# Designing a minibinder against an Aeromonas AfaD family invasin

An arginine stands out on one strand of the target, an AfaD family invasin from Aeromonas. In the starting model, the 90-residue minibinder paired with this arginine's backbone and met its charged side chain with two glutamates. Every structure and binding outcome here came from computational prediction, and none was measured in an experiment.

Target sequence: MAQLESPRVQDGHLLGRGRVMCGADHARFRVWMAPEYLAPDQQSYILTLVESQQARLQIRLQGHGWQKALPSESGIVRSGSESSAVFDIVAHGEQQILPGIYRLRVSGTCL

Starting binder: LNAVFIFILLLDPGVLRISPNPNGGPVEAAAELRIPPNIYDAEIDEEDAEELLREAREQIKDLPEDIREEVIENVREMIEEAREELRRQR

Structure prediction before any mutation:
């Protein structure tokens, strides 16, 4: 019976999806999370379990057509003028995740 | 300049957040990502999908009708894509 044990997920396991929708002309999309979430590898983010600050969940933002932003701009960028773009929120690396609630804040813009 | 929206759909139980910025600047969505004891049993069934759509309509009820229609269309696509991916992950 493994119902309350920490699940183990593989790299890339889908945790959520996002979409940015633009009303005006643009050439690209950008999504990111605030720097305080940024992991040491500068390529992923660390979320903390609400009930236990020592429990962590490492995630990354990705998706078809998205590329890493420049080092001075965290997050991912996708070129294009379509009205919306989809991105994924996935587990970064193989890890065990303590069940519970983690806070997530994602920003986006049209450029 | 027109509005920018960000949509976040989290899986299990499904949570949907829609955040607009009517001024066209950057937008941020905050949501609670719930990790269940069995992450591989995640599923969005028809009743879940209807509830997510109801929640989406409430979050955008103050927007103009044509914008609301476009947002809901995007939400339907997101939910269907998520349902397909959850089946794939099983």
């Amino acid at each position: 019976m493994a119902q309350l044990e920490s699940p183990r997920v593989q790299d890339g396991h889908l945790l959520g999806r996002g979409r940015v929708m633009c009303g005006a002309d643009h050439a690209r999309f950008r999504v990111w999370m605030a720097p305080e979430y940024l992991a040491p590898d500068q390529q992923s983010y660390i979320l903390t379990l609400v009930e236990s600050q020592q429990a962590r969940l490492q995630i990354r933002l990705q998706g078809h057509g998205w590329q890493k932003a420049l080092p001075s701009e965290s997050g991912i960028v996708r070129s294009g003028s379509e009205s919306s773009a989809v991105f994924d929120i996935v587990a970064h690396g193989e890890q065990q995740i303590l069940p519970g609630i983690y806070r997530l804040r994602v920003s986006g813009t049209c450029l | 300049l027109n509005a920018v929206f960000i949509f976040i759909l989290l899986l299990d139980p499904g949570v949907l957040r829609i955040s607009p910025n009517p001024n066209g600047g950057p937008v941020e969505a905050a949501a609670e990502l719930r990790i269940p004891p069995n992450i591989y049993d995640a599923e969005i069934d028809e009743e879940d999908a209807e509830e997510l759509l109801r929640e989406a309509r409430e979050q955008i009820k103050d927007l103009p009708e044509d914008i609301r229609e476009e947002v809901i269309e995007n939400v339907r696509e997101m939910i269907e894509e998520a349902r397909e991916e959850l089946r794939r992950q099983r």

The binder's first strand ran along the target from Leu15 to Met21, including that arginine, Arg19. Its third strand paired with the target from Gly100 to Gly108, and its second helix lay over target His13, Leu14, Arg19 and Met21. Each mutant was made from the running best and compared with it. All changes refer to binder positions.

## 1. D12F

Asp12, in the loop after the binder's first strand, had no steady contact with the target. With phenylalanine there, the mutant ranked higher and became the running best.

The new ring rested against target Leu15. A nonpolar side chain probably suited this neighbor better than a carboxylate, which is costly to shield from water.

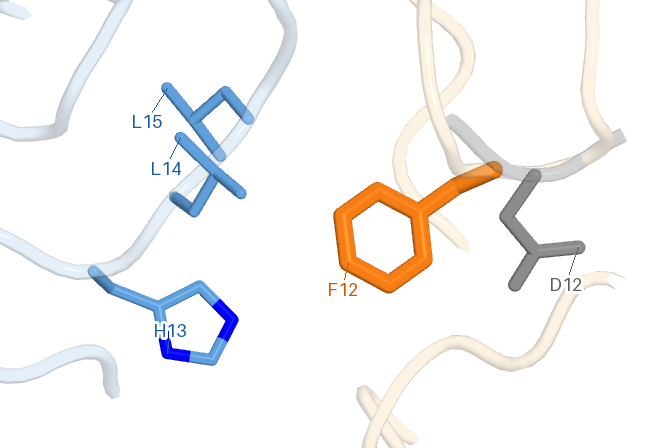
D12F is shown near target His13, Leu14 and Leu15, with the old side chain gray, the new one orange and the target's residues blue. Only one of the repeated predictions is pictured each time, with dashes for its possible hydrogen bonds; a bond that most other predictions lack is treated as absent in the text.

## 2. A3V

Ala3, in the binder's N-terminal loop, made a backbone hydrogen bond with target Gly23. Valine left predicted affinity about the same, and the change was not kept.

The backbone bond remained, and the extra methyl groups found no partner, which likely explains the tie.

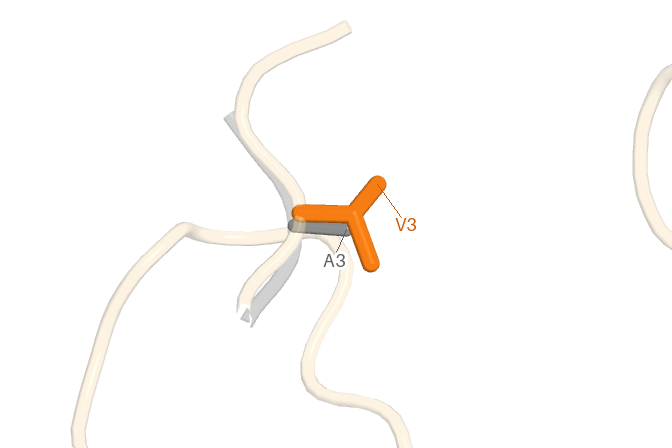
A3V is shown with no target residue close enough to be drawn.

## 3. V4I

The binder's next loop residue, Val4, lay against target Cys110. The isoleucine mutant ranked level with the running best and was set aside.

Ile4 touched the same cysteine. Both side chains are branched and nonpolar, and apparently either could provide this contact.

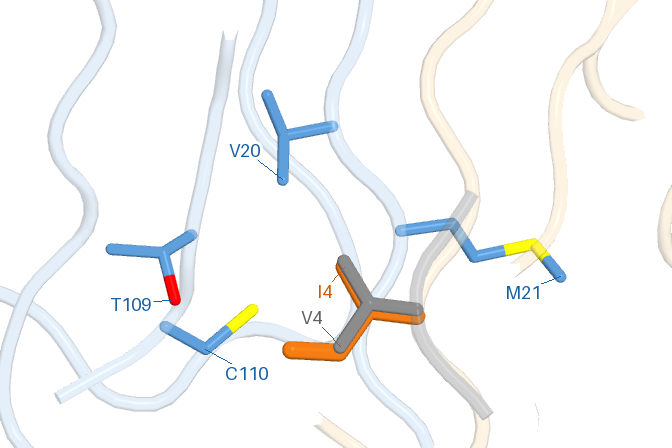
V4I is shown with target Val20, Met21, Thr109 and Cys110.

## 4. F5L

Phe5, in the binder's first strand, bonded to the backbone of target Met21 and also packed against that residue. Leucine was predicted to destabilize the complex, so Phe5 stayed.

Leu5 faced target Phe87, Val106 and Ser107 instead. The strand had slipped by one residue: binder Val4 now paired with Met21 and Asn2 with target Gly23, while Phe12 lost its packing against target Leu15. The cost may have come from this rearrangement as much as from losing the ring.

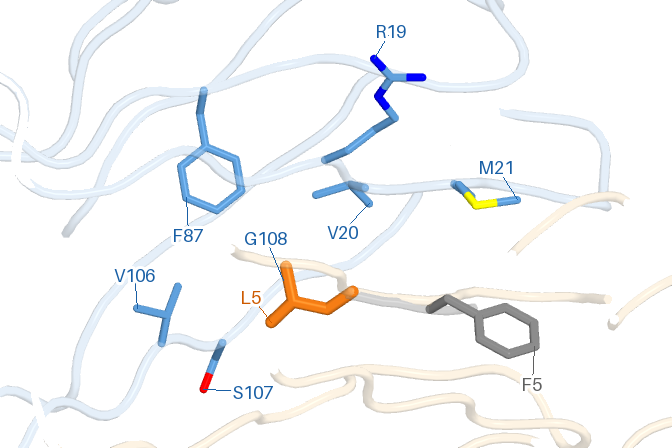
F5L is shown with target residues including Met21, Phe87, Val106 and Ser107.

## 5. A3T+F12I

Two loop positions changed together: Ala3, bonded through its backbone to target Gly23, and Phe12, which lay on target Leu15. Predicted binding was essentially unchanged, and neither change was carried forward.

Thr3 kept the backbone bond. Ile12 only grazed target His13, Leu14 and Leu15, and binder Leu33 lost its contact with Leu15. The tie suggested that position 12 need not be aromatic, and that removing aspartate had been part of the earlier gain, although the paired change left this uncertain.

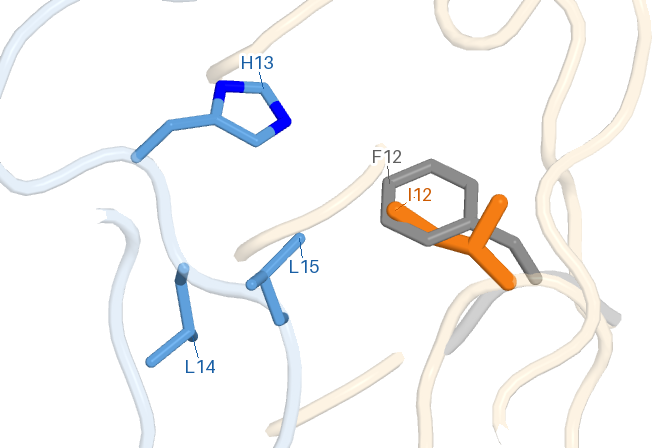
F12I is shown beside target His13, Leu14 and Leu15.

## 6. P36V

Pro36, just past the binder's third strand, only brushed target Pro7 and Pro99. Exchanging it for valine made no clear difference to the ranking, and proline was retained.

Val36 was just as marginal, so this position probably contributed little to the interface.

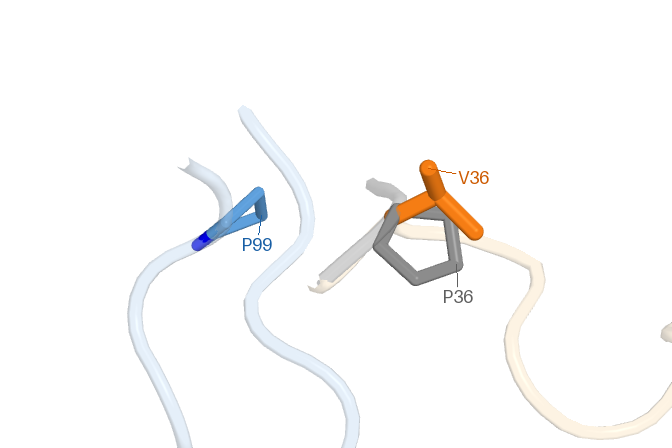
P36V is shown near target Pro99.

## 7. E85W

Glu85, on the binder's second helix, leaned on target Leu14. Predicted affinity held steady with tryptophan, leaving the running best as it was.

The indole reached target His13 as well as Leu14. Broader contact brought no evident benefit, perhaps because much of the ring remained exposed to water.

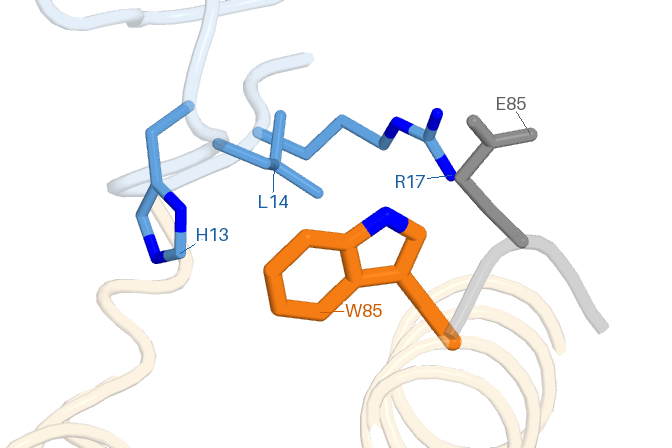
E85W is shown with target His13, Leu14 and Arg17.

## 8. L9D

Leu9, within the binder's first strand, formed a backbone hydrogen bond with target Arg17. Predicted binding was weaker with aspartate, and the mutant was dropped.

Asp9 lost that bond and made only glancing contact with target Leu15. Aspartate is a poor strand former, so it may have loosened the pairing even though the original bond involved only backbone atoms.

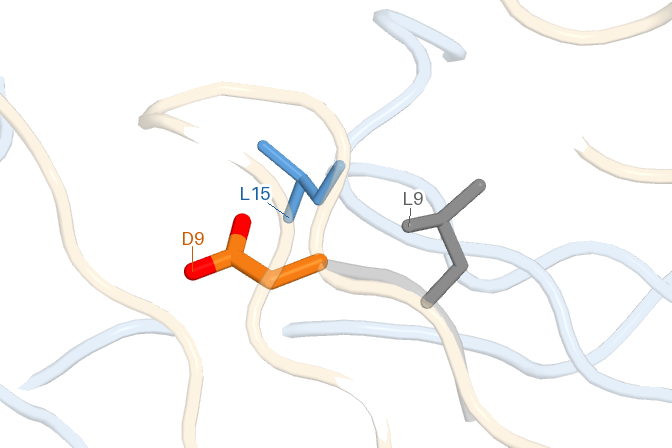
L9D is shown near target Leu15, with the old binder laid onto the new pose.

## 9. L10R

Leu10, next along the same strand, lightly touched target Leu15, Gly16, Ile89 and Leu104. The arginine mutant ranked lower and was discarded.

Arg10 had no lasting target contact, while binder Leu33 gained one with target Leu104. These largely nonpolar surroundings probably offered a charged group nothing to make up for lost water. Light contact did not mean that a position was free to vary.

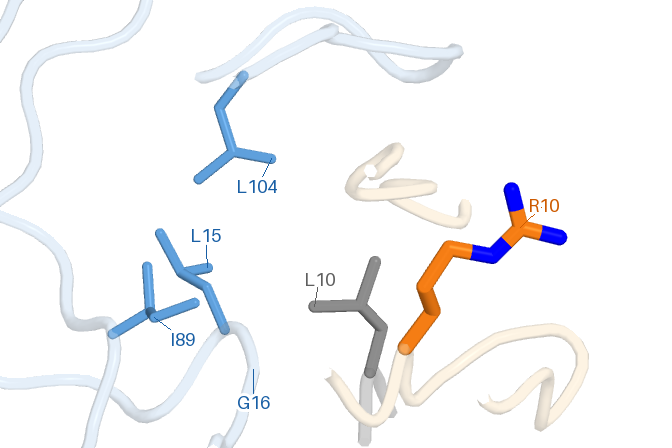
L10R is shown with target Leu15, Gly16, Ile89 and Leu104.

## 10. L86N

Leu86, late in the binder's second helix, made no consistent contact with the target. Asparagine was predicted neither to stabilize nor to destabilize the complex, and was not adopted.

Asn86 did not engage the target either, consistent with a position outside the interface.

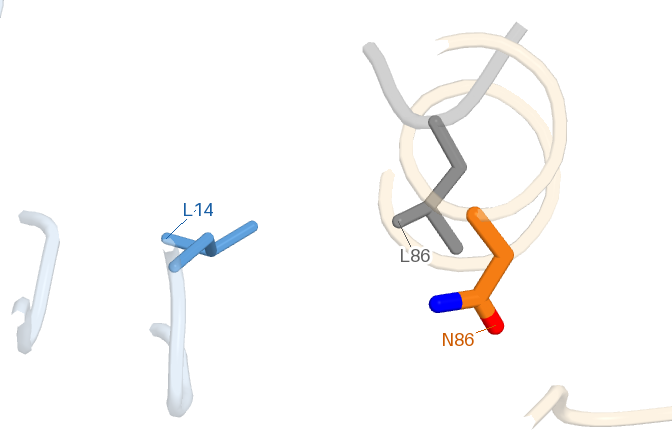
L86N is shown with target Leu14.

## 11. Q89R

In the running best, Gln89 at the end of the binder's second helix rested on target Leu14. With arginine, predicted affinity rose, and this mutant became the running best, carrying D12F with it.

Arg89 lay against target His13 and formed hydrogen bonds to it and to the backbone of Leu14. Binder Glu81 also gained a salt bridge with target Arg17. Arginine's reach and hydrogen bond donors plausibly anchored the helix end, though glutamine had made similar bonds in the starting model.

The first strand also sat in a shifted register in this design, with binder Val4 paired to target Gly23 and Phe5 against target Val20. The gain therefore may not have been purely local.

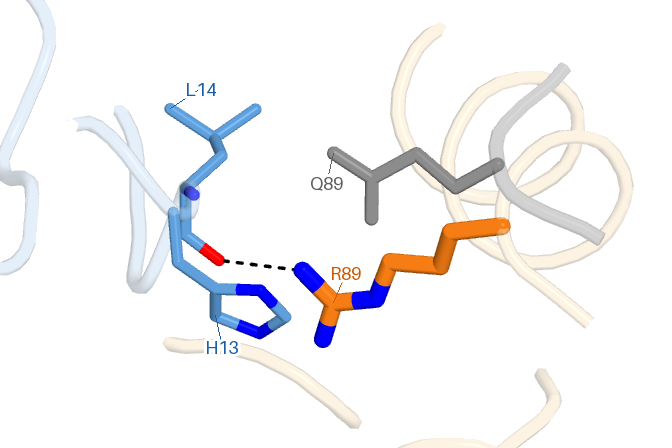
Q89R is shown with target His13 and Leu14, with the old binder laid onto the new pose.

## 12. E32L

Glu32, in the binder's third strand, lay alongside target Ile101. The leucine mutant ranked about the same and was not kept.

Leu32 touched target Ile101 and Arg103. Its added nonpolar surface may have been offset by removing a negative charge near that arginine. The first strand also returned to its starting register, with binder Ala3 paired to target Gly23 and Phe5 to target Met21.

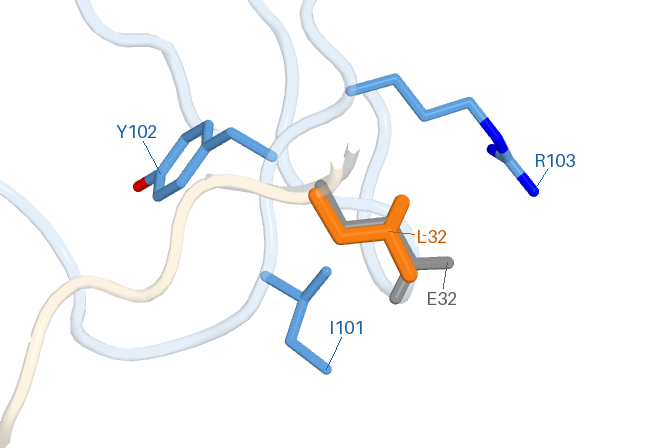
E32L is shown with target Ile101, Tyr102 and Arg103.

## 13. V27L

Val27 began the binder's third strand with a backbone hydrogen bond to target Gly108. Predicted affinity fell when it became leucine, so valine stayed.

Leu27 preserved the bond. The first strand reverted to its starting register, but that had also happened without penalty in mutant 12, so the contacts did not explain the loss. One possibility is that valine, branched at its beta carbon, better supported the strand.

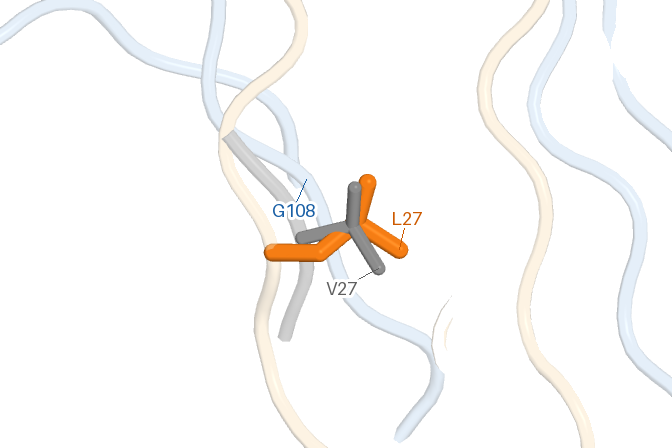
V27L is shown next to target Gly108.

## 14. I35M

Ile35, at the other end of that strand, nestled against target Ile97, Pro99 and Tyr102 and bonded to the backbone of Gly100. Methionine gave comparable predicted binding, and the running best stood.

Met35 kept the backbone bond and the contacts with Ile97 and Tyr102, trading Pro99 for target Leu15 and Leu57. The first strand again took its starting register. This hydrophobic pocket seemed to accept either side chain.

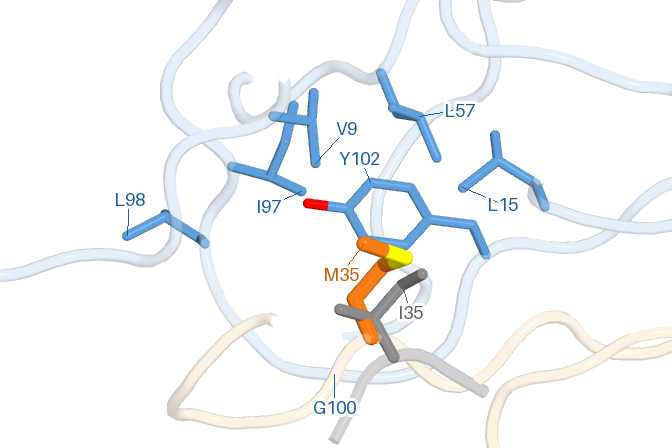
I35M is shown with target residues including Leu15, Leu57, Ile97 and Tyr102.

## 15. A3P+F7L

In the running best, the binder's loop residue Ala3 only skimmed target Ala24, while Phe7 in the first strand contacted target Val20, Phe87, Val106, Ser107 and Gly108. Together the changes were predicted to stabilize the complex, and both entered the running best.

Pro3 stayed peripheral, near target Gly23 and Ala24, and binder Asn2 lost its backbone bond to Ala24. Leu7 kept the contacts with Phe87, Val106 and Ser107. Binder Phe5 gained target Met21 and Phe29, and binder Leu9 gained target Phe87. The smaller leucine may have let its neighbors settle in, or proline may have constrained the N-terminus. Neither change was tested alone, so neither could be credited.

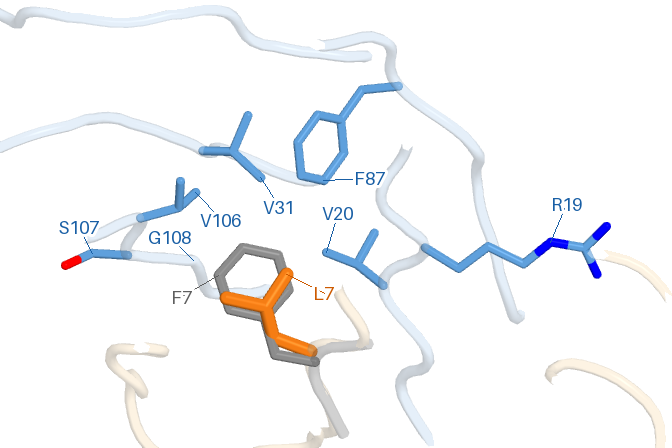
F7L is shown with target residues including Val20, Phe87, Val106, Ser107 and Gly108.

## 16. P36I+E81F

The binder's loop residue Pro36 hardly reached target Pro99, whereas Glu81 on the second helix formed a salt bridge with target Arg19. The double mutant ranked no higher or lower to any clear degree, and was left behind.

Ile36 remained at the margin. Phe81 gave up the salt bridge and lay against target Leu14 and Arg17. Elsewhere, binder Ile35, Pro37 and Met78 gained contacts, while Phe5 and Arg34 lost some. These gains and losses may have roughly cancelled.

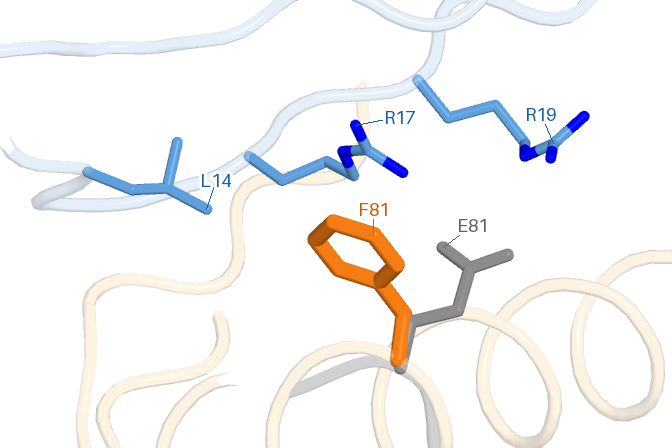
E81F is shown with target Leu14, Arg17 and Arg19.

## The overall best design

Mutant 15 was the overall best, combining A3P+F7L+D12F+Q89R. It ranked far higher than the start, and its interface was predicted with confidence.

Final binder: LNPVFILILLLFPGVLRISPNPNGGPVEAAAELRIPPNIYDAEIDEEDAEELLREAREQIKDLPEDIREEVIENVREMIEEAREELRRRR

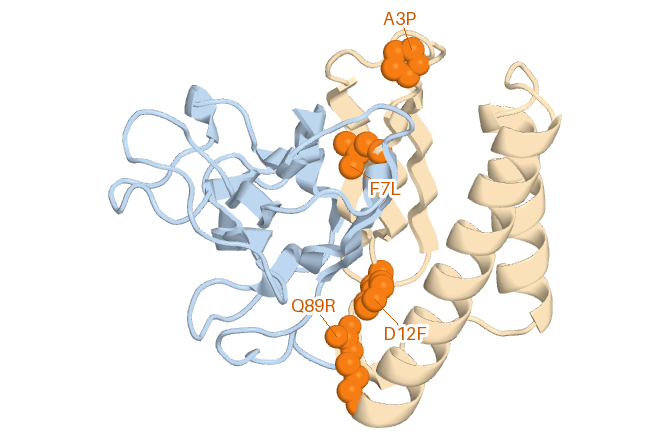
The whole final complex is shown with the target pale blue, the binder pale orange and the side chains that differ from the start as orange spheres.

## What this target wants from a binder

The predictions favored two binder strands paired with the target's backbone. In the final model, the first had shifted by one residue from the start, so that binder Ile6, Ile8, Leu10 and Phe12 paired with target Met21, Arg19, Arg17 and Leu15. On the other strand, binder Val27, Ala29, Ala31, Leu33 and Ile35 paired with target Gly108, Val106, Leu104, Tyr102 and Gly100.

Nonpolar side chains were favored between these strands: binder Phe5 near target Val20, Phe29 and Cys110, and binder leucines 7, 9 and 11 along target Phe87, Val106 and Leu104. Position 12 did better with a hydrophobic residue near target Leu15, and position 35 accepted isoleucine or methionine beside target Tyr102.

Polar contacts completed the modelled interface. Binder Asn74, Glu77 and Glu81 surrounded target Arg19, although Glu81 appeared replaceable, and the predictions preferred Arg89 beside target His13 and Leu14.

The predictions argued against aspartate at binder position 9, arginine at 10, and leucine at 5 or 27, each in the background tested. Extra bulk at 4 or 85, and the replacements tried at 36 and 86, brought no predicted gain.